Mutational analysis of a minibinder against peroxiredoxin

The target was a peroxiredoxin from the Terrabacteria group.

Target sequence: MTGSQLPPDLPVPEDDGAAAHLPGTAVPPVELRATDGATVRLDALGPDRTVIYAYPLTARPGTEPPDGWDSIPGARGCTPEACGFRDHHQDLRAAGAVDVFGLSSQDVDYQREVVERLHLPFRMLSDPTHSLAGALGLPTFDAGGLTLYKRLTLIIRDGVVEHAFYPVFPPDQHAHQVLTWLRGQRT

Starting binder sequence: SLWLKYADEQIAIGEEEDEFLEEKIRELKEQIARAGGAERARLERKLAHKQRRLARSEELMRELRRYRGEGNIPQIKERITQLQLLNN

The predicted pose of the binder on its target:
Amino acid sequence: MTGSQLPPDLPVPEDDGAAAHLPGTAVPPVELRATDGATVRLDALGPDRTVIYAYPLTARPGTEPPDGWDSIPGARGCTPEACGFRDHHQDLRAAGAVDVFGLSSQDVDYQREVVERLHLPFRMLSDPTHSLAGALGLPTFDAGGLTLYKRLTLIIRDGVVEHAFYPVFPPDQHAHQVLTWLRGQRT
Amino acid sequence: SLWLKYADEQIAIGEEEDEFLEEKIRELKEQIARAGGAERARLERKLAHKQRRLARSEELMRELRRYRGEGNIPQIKERITQLQLLNN
Repeated sequence: MTGSQLPPDLPVPEDDGAAAHLPGTAVPPVELRATDGATVRLDALGPDRTVIYAYPLTARPGTEPPDGWDSIPGARGCTPEACGFRDHHQDLRAAGAVDVFGLSSQDVDYQREVVERLHLPFRMLSDPTHSLAGALGLPTFDAGGLTLYKRLTLIIRDGVVEHAFYPVFPPDQHAHQVLTWLRGQRT
Repeated sequence: SLWLKYADEQIAIGEEEDEFLEEKIRELKEQIARAGGAERARLERKLAHKQRRLARSEELMRELRRYRGEGNIPQIKERITQLQLLNN
């Protein structure tokens, strides 16, 4: 199977250094609601690797995106990114990711529809107040009156950010990038 | 196969998206008819963008329906991904 071809007008995000502080940072005691109804304490994920991929906004069919969406680098691609993590989920677990979460600023009910519609085997974390961005220094951007997470993925191990993927591009290949990183690690 | 089911689901989503785009295009044409100056120019750029998006969607949808009928899993996967990128 050949690799995915991106639309010709998909703008490429550049590394602005916004994630440079993250590796080695202790995870703060932020609690977020998950799509299964649980409350997840991010400093209590245990000793094994957890993948948290932050994304801007997964659009519902038949809705308008925020104004200017197609021109914002890194904004498009939430659905193919989520589906990539779905399709690689078993391999990610076999490579040592004991859990995978999507993270966005939409409420949990919005995210639950996405999980159901896309058949996602993992949970989403809802952060409408951007508490994790505030506590950990994660990058955000404004579009259409919304404050949204920039696309960024954390590998958390034993209460510490072990690695950060930023910028994330292309979004449809990102789960494979994470899988490759995991397979390259030793214990 | 699971990918044939995903293709059928994506076709249904794409039909809804195209219908939505067609309505937005119709609305923009009405607004342009009433506008002048800089506002008209802004609306015309929005219209051109939506027309290009609809044209690309229609092309991908034709290809997805074809590959769905052939059972060509690799090409189905590629077209689903391209439609998902186009729509989000």

All structures, and all judgments of whether a mutation strengthened, weakened or preserved binding, came from computation rather than measurement.

(1) The first variant carried L86W, in helix 3 of the binder, where leucine only grazed target R76. It was predicted to bind far more weakly than the starting design, which remained the incumbent, or best design so far. No reliable bound structure emerged. So slight a contact did not explain the loss; the bulky indole may have disturbed the end of the helix.

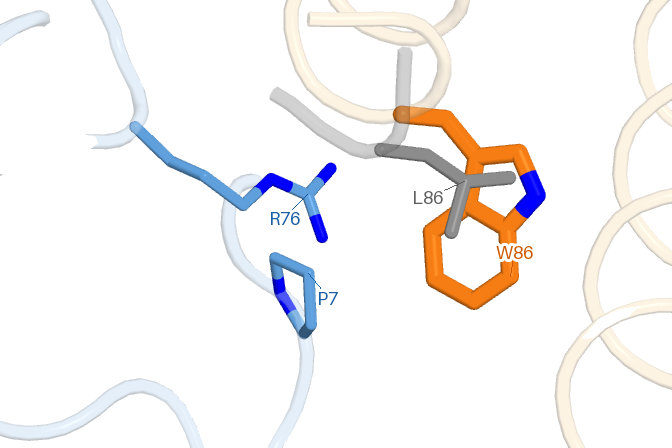
L86W near target P7 and R76, with the old side chain in gray, the new one in orange and target residues in blue. Throughout, dashed lines are the polar contacts of just the one model drawn; only those that persist from model to model count as bonds in the text.

(2) In Y6E+L85N, the helix 1 tyrosine had rested against target R86 and H119, while the helix 3 leucine had met target P7 and P80 and hydrogen-bonded through its backbone to R76. The pair was predicted to be strongly deleterious and was dropped. The binder could not be placed with confidence. Small polar groups probably sacrificed nonpolar packing, although neither mutation was tested alone.

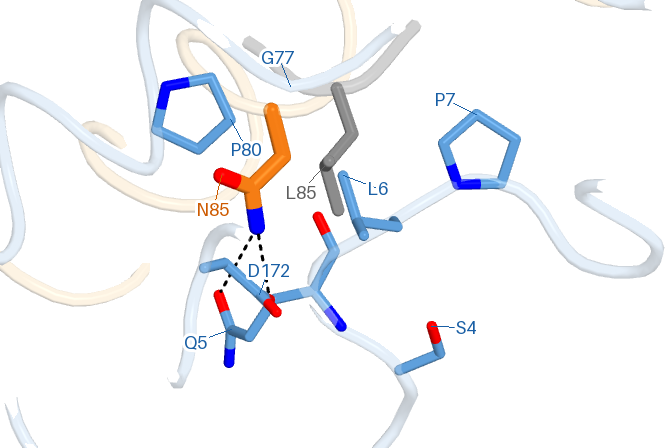
L85N among target residues including L6, P7, P80 and D172.

(3) E78I replaced a helix 3 glutamate that hardly reached target M1, T2 and G3. The variant was predicted to bind more tightly and became the incumbent. Isoleucine lay against target Q5, while binder E16 lost contact with target P61. A branched nonpolar side chain may have settled against the target's N-terminal segment more readily than a carboxylate, which is costly to remove from water.

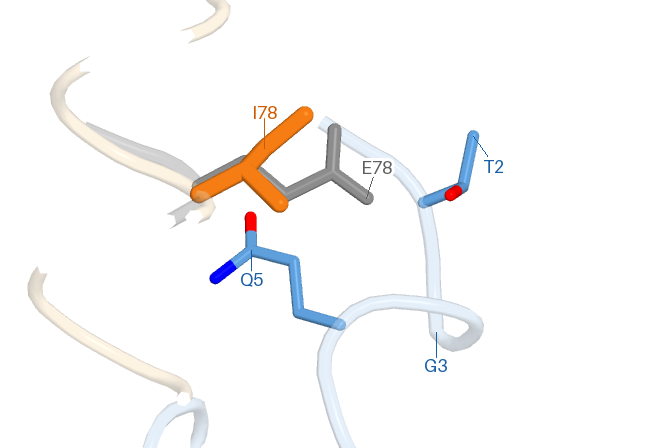
E78I beside target T2, G3 and Q5.

(4) E9T+I78L changed a helix 1 glutamate that both packed against and hydrogen-bonded to target H119, along with the isoleucine on target Q5. This was a poorer predicted binder, and the incumbent stood. Leucine still met Q5, and threonine kept the hydrogen bond but not the packing. Helix 1 gained contacts elsewhere, while binder N88 lost its bond to target L57. The shorter threonine may have covered H119 less well, but its effect was not isolated.

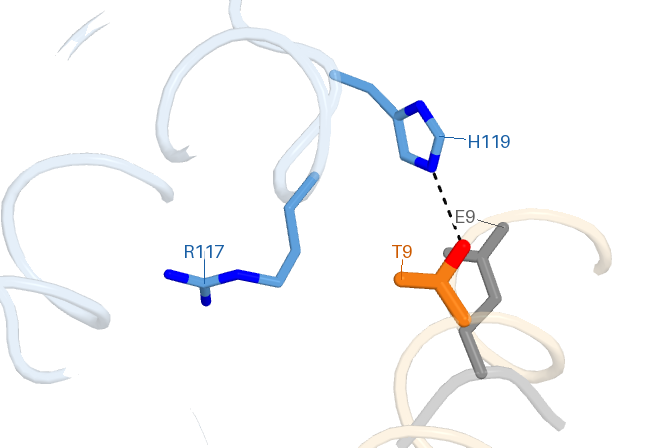
E9T with target R117 and H119.

(5) R53K altered a helix 2 arginine in marginal contact with target P65. The mutation was predicted to stabilize the complex and was carried forward with E78I. Lysine formed a salt bridge with target D70, and binder E16 regained target P61. Since both side chains are positive, the gain probably came from better placement of the charge.

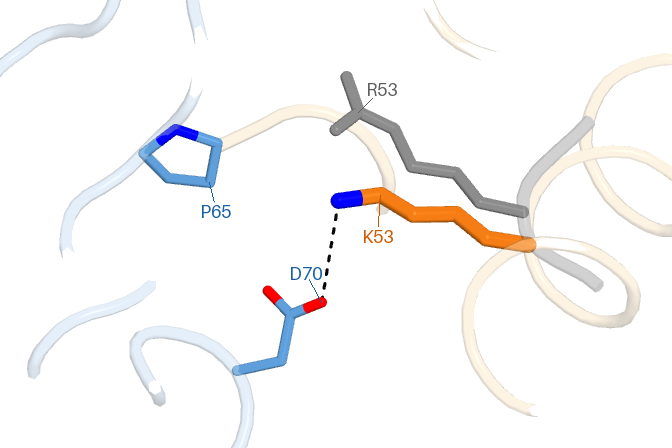
R53K near target P65 and D70.

(6) K24R exchanged a helix 1 lysine that scarcely touched target E64. It was predicted to be neutral and was not retained. Arginine did form a salt bridge with E64, but that carboxylate already had a partner in binder K50, and a further ion pair may barely have repaid the cost of displacing water.

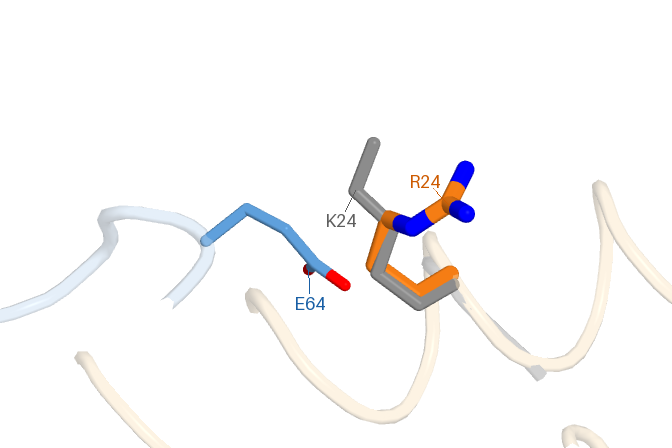
K24R beside target E64.

(7) L86Q+N88W changed the leucine bordering target R76 and the terminal asparagine, which touched target A59 and hydrogen-bonded to the backbone of L57, G77, C78 and T79. Predicted binding was much weaker, so the incumbent was kept. Glutamine found no steady partner, while tryptophan lay against target L57, A59, E64 to P66 and W69 and bonded to T63. The binder shifted: helix 3 gained contacts, but W3, Y6 and E9 lost interactions with target D87, R86 and H119, respectively. The indole may have forced this movement, though L86Q could also have contributed.

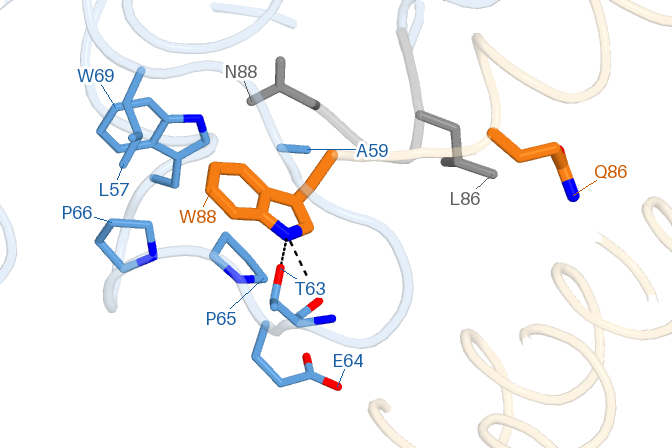
L86Q+N88W with target residues including L57, A59, T63 and W69.

(8) F20K removed a helix 1 phenylalanine that lay across target G62, T63 and E64. The variant was predicted to bind more weakly and was set aside. Lysine touched only G62 and made no salt bridge with E64. A flat ring apparently covered this loop better than a flexible, charged chain.

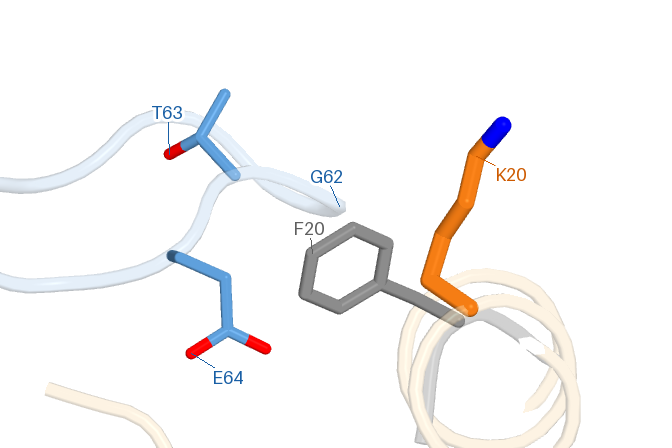
F20K alongside target G62, T63 and E64.

(9) In K24V+T81R, the lysine had skirted target E64 and the helix 3 threonine had rested on target D172. Together the mutations were predicted to destabilize the complex, and neither was kept. Valine remained peripheral. Arginine added a salt bridge to D172, but binder K53 lost its bridge to target D70 and binder L85 left target P7. Those losses may have outweighed the new ion pair, though they could not be assigned to either mutation.

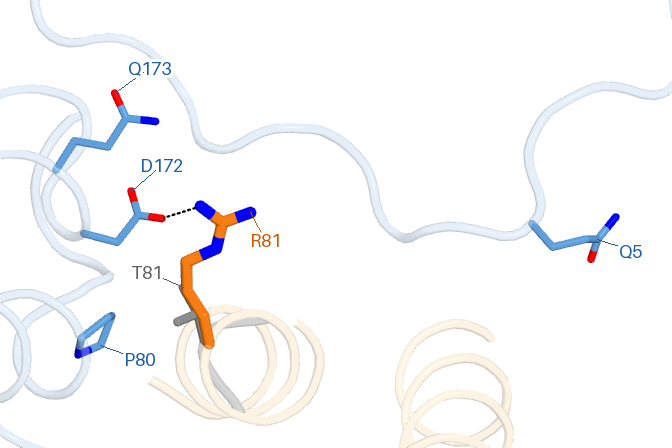
T81R among target Q5, P80, D172 and Q173.

(10) E9D shortened the glutamate that lay against and hydrogen-bonded to target H119. The change was predicted to be deleterious, leaving the incumbent in place. Aspartate hardly reached the histidine. With the charge unchanged, the likely cause was the missing methylene group.

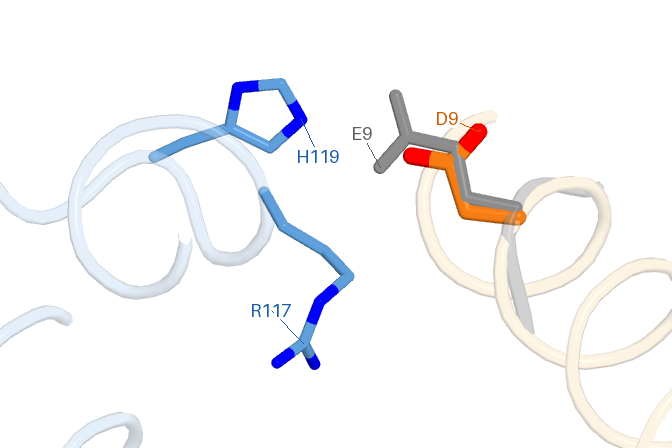
E9D near target R117 and H119.

(11) I13E introduced a charge where a helix 1 isoleucine met target P61. Predicted binding was essentially unchanged, and isoleucine stayed. Glutamate also rested on the proline, suggesting that its methylene groups supplied enough nonpolar surface.

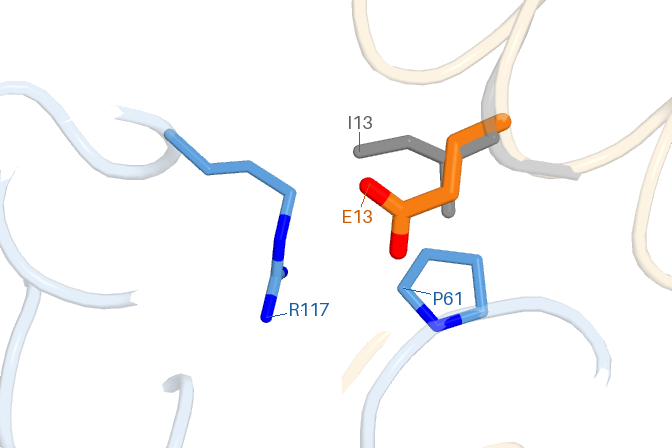
I13E with target P61 and R117.

(12) N88Q lengthened the terminal residue that touched target A59 and bonded to the backbone at L57 and G77 to T79. This mutation was predicted to be neutral and was not adopted. The original contacts gave way to a hydrogen bond from the glutamine's own backbone to target T79. The contacts did not explain this tolerance; perhaps the asparagine's bonds offered little advantage over bonds to water.

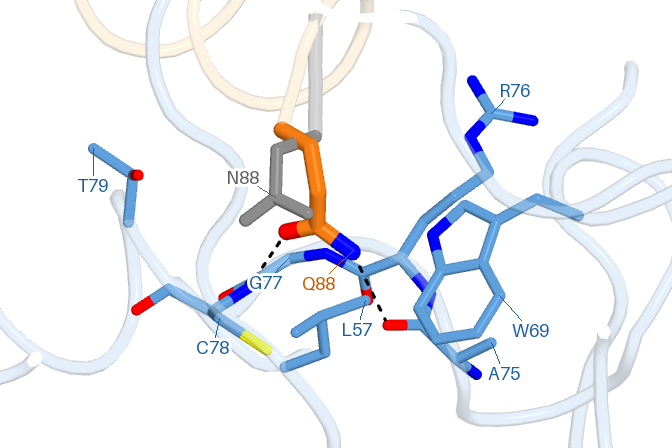
N88Q among target residues including L57, G77, C78 and T79.

(13) E9L put a nonpolar residue in place of the glutamate hydrogen-bonded to target H119. The result was a far poorer predicted binder, and it was discarded. Leucine only brushed H119, and binder Y6 also lost that histidine, while gaining a hydrogen bond to target R86. Taken with E9D, this suggested that position 9 needed both polarity and reach.

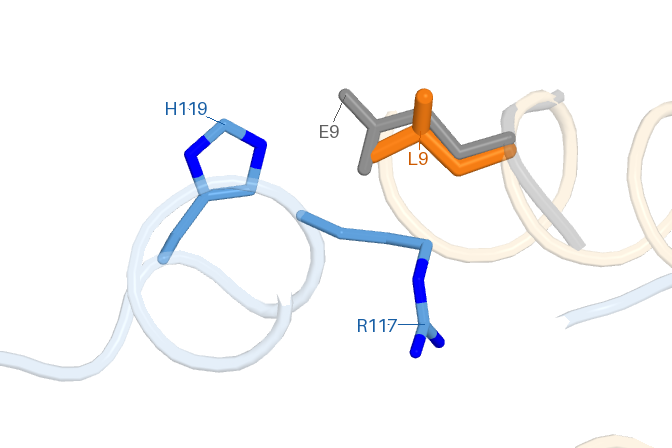
E9L beside target R117 and H119.

(14) E16H+L85Y replaced the helix 1 glutamate on target P61 and the leucine that contacted target P7, R76 and P80. The variant was predicted to bind more tightly, and both mutations joined the incumbent. Histidine simply kept the P61 contact. Tyrosine lost the backbone bond to R76 but nestled among target L6, P7, L10, G77, P80, P171 and D172, hydrogen-bonding to the side chain and backbone of D172. A ring tipped with a hydroxyl plausibly suited this largely nonpolar pocket, although the two mutations were not separated.

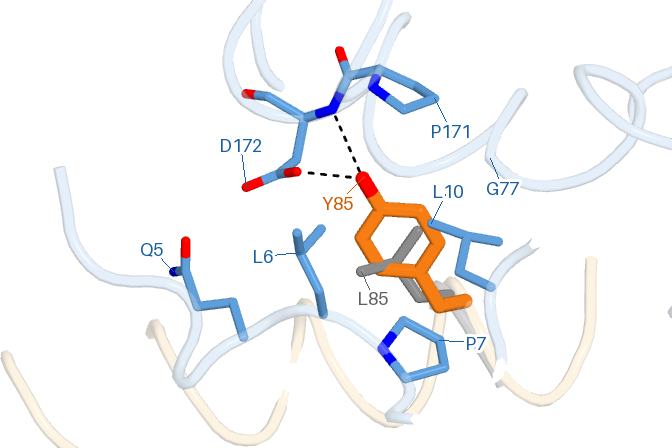
L85Y among target residues including L6, P7, L10, P171 and D172.

(15) T81I+Q84L altered two polar residues of helix 3, the threonine against target Q5 and D172 and the glutamine against target T79 and P80. The combination was predicted to be deleterious and was not kept. Isoleucine retained D172 but traded Q5 for target M1, while leucine added target C83 to the existing contacts. These changes gave no clear explanation, though polar groups may have been preferable beside D172 and T79.

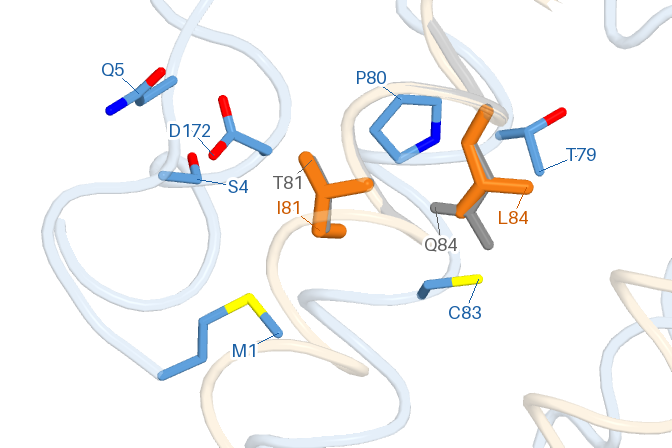
T81I+Q84L with target residues including M1, T79, P80, C83 and D172.

(16) K24E+N88Y changed the lysine at the fringe of target E64 and the asparagine that touched target T58 and A59 and bonded to the nearby backbone. Weaker binding was predicted, and the incumbent stood. Tyrosine gave up the backbone bonds, lay against target L57, A59, P65 and W69, and bonded to T63. The new glutamate sat close to the like charge of E64, which gained a salt bridge with binder K46. Repulsion, terminal bulk or both could have been responsible.

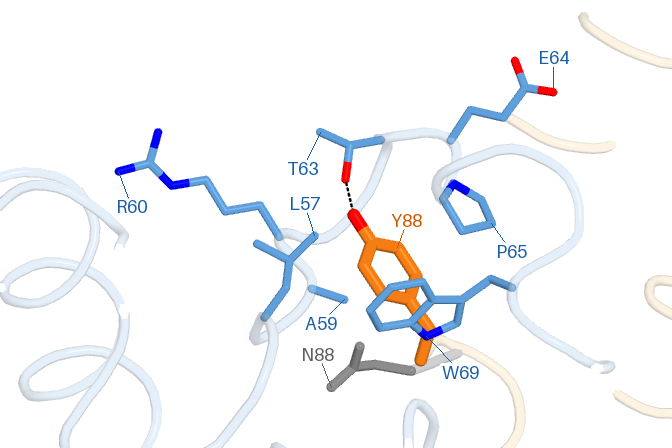
N88Y near target residues including L57, A59, T63, P65 and W69.

(17) H16M+K24R replaced the histidine on target P61 and the lysine just within reach of target E64. The variant was predicted to bind about as well as the incumbent, which was retained. Methionine maintained the proline contact, and arginine again bridged to E64. Since K24R alone had been neutral, position 16 appeared to accept either side chain.

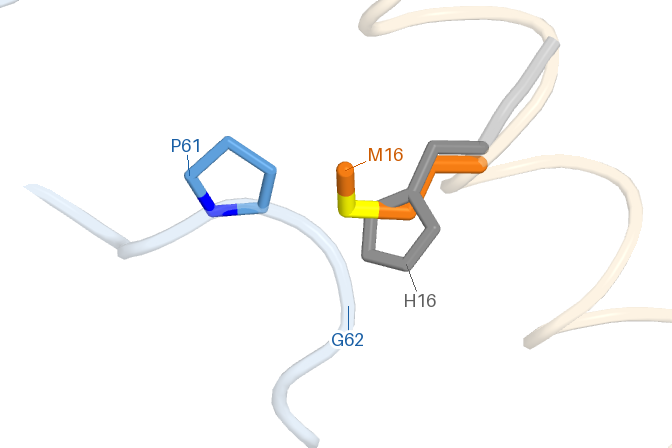
H16M beside target P61 and G62.

(18) L86R placed arginine at the leucine that lightly touched target R76. It was predicted to destabilize the complex severely and was rejected. No dependable binding arrangement was found. Repulsion from R76 was possible but could not account for L86W, so a role for leucine in supporting the binder's own structure seemed more likely.

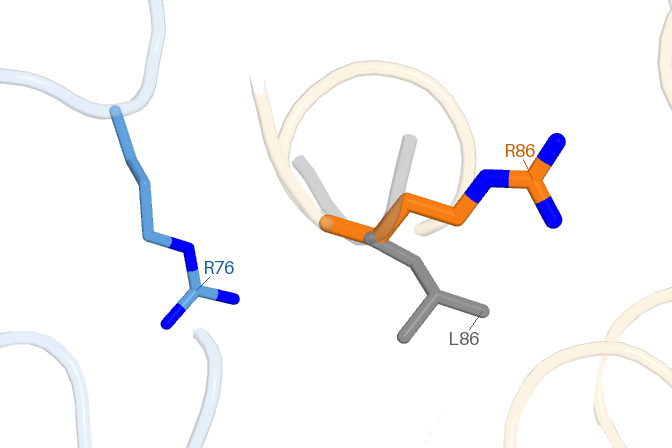
L86R near target R76, with the variant superimposed on the earlier design's bound position.

The best design overall carried E16H+R53K+E78I+L85Y. It was predicted to bind far more tightly than the starting design, with a confidently modelled interface.

Final binder sequence: SLWLKYADEQIAIGEHEDEFLEEKIRELKEQIARAGGAERARLERKLAHKQRKLARSEELMRELRRYRGEGNIPQIKIRITQLQYLNN

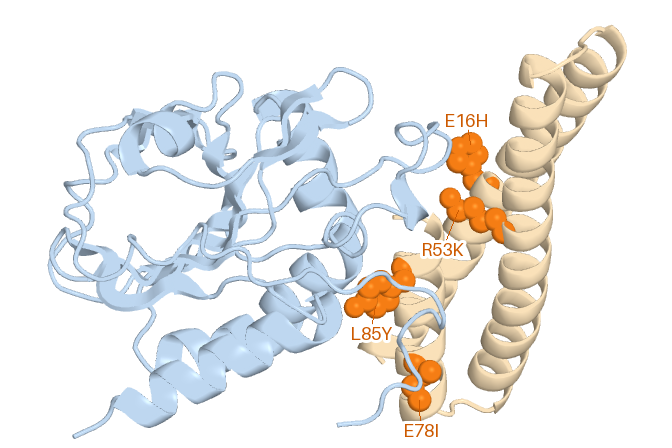
The whole final complex, with the target in pale blue, the binder in pale orange and side chains that differ from the start as orange spheres.

The predictions favored a binder that engaged the target with all three helices. In helix 1, W3 and Y6 covered target D87, R86 and H119, while position 9 called for a glutamate able to both bond to and lie against H119. An aromatic ring at 20 suited the target loop from G62 to E64, whereas positions 13 and 16 met target P61 with varied side chains. Helix 2 presented lysines at 46, 50 and 53 to target D67, E64 and D70, respectively, with binder H49 also bonding to D70. In helix 3, the favored arrangement was isoleucine at 78 against target Q5, polar residues at 81 and 84, and tyrosine at 85, introduced together with H16, in the pocket lined by target P7, P80 and D172. Either asparagine or glutamine served at 88.

The predictions disfavored shortening binder E9 or making it nonpolar, exchanging F20 for lysine, and replacing L86, despite its slight contact with the target. Combinations that placed a large aromatic at 88, small polar residues at 6 and 85, or nonpolar residues at 81 and 84 also fared poorly. Added salt bridges from positions 24 and 81 came with no predicted gain, so a new contact was best weighed against what happened to the rest of the interface.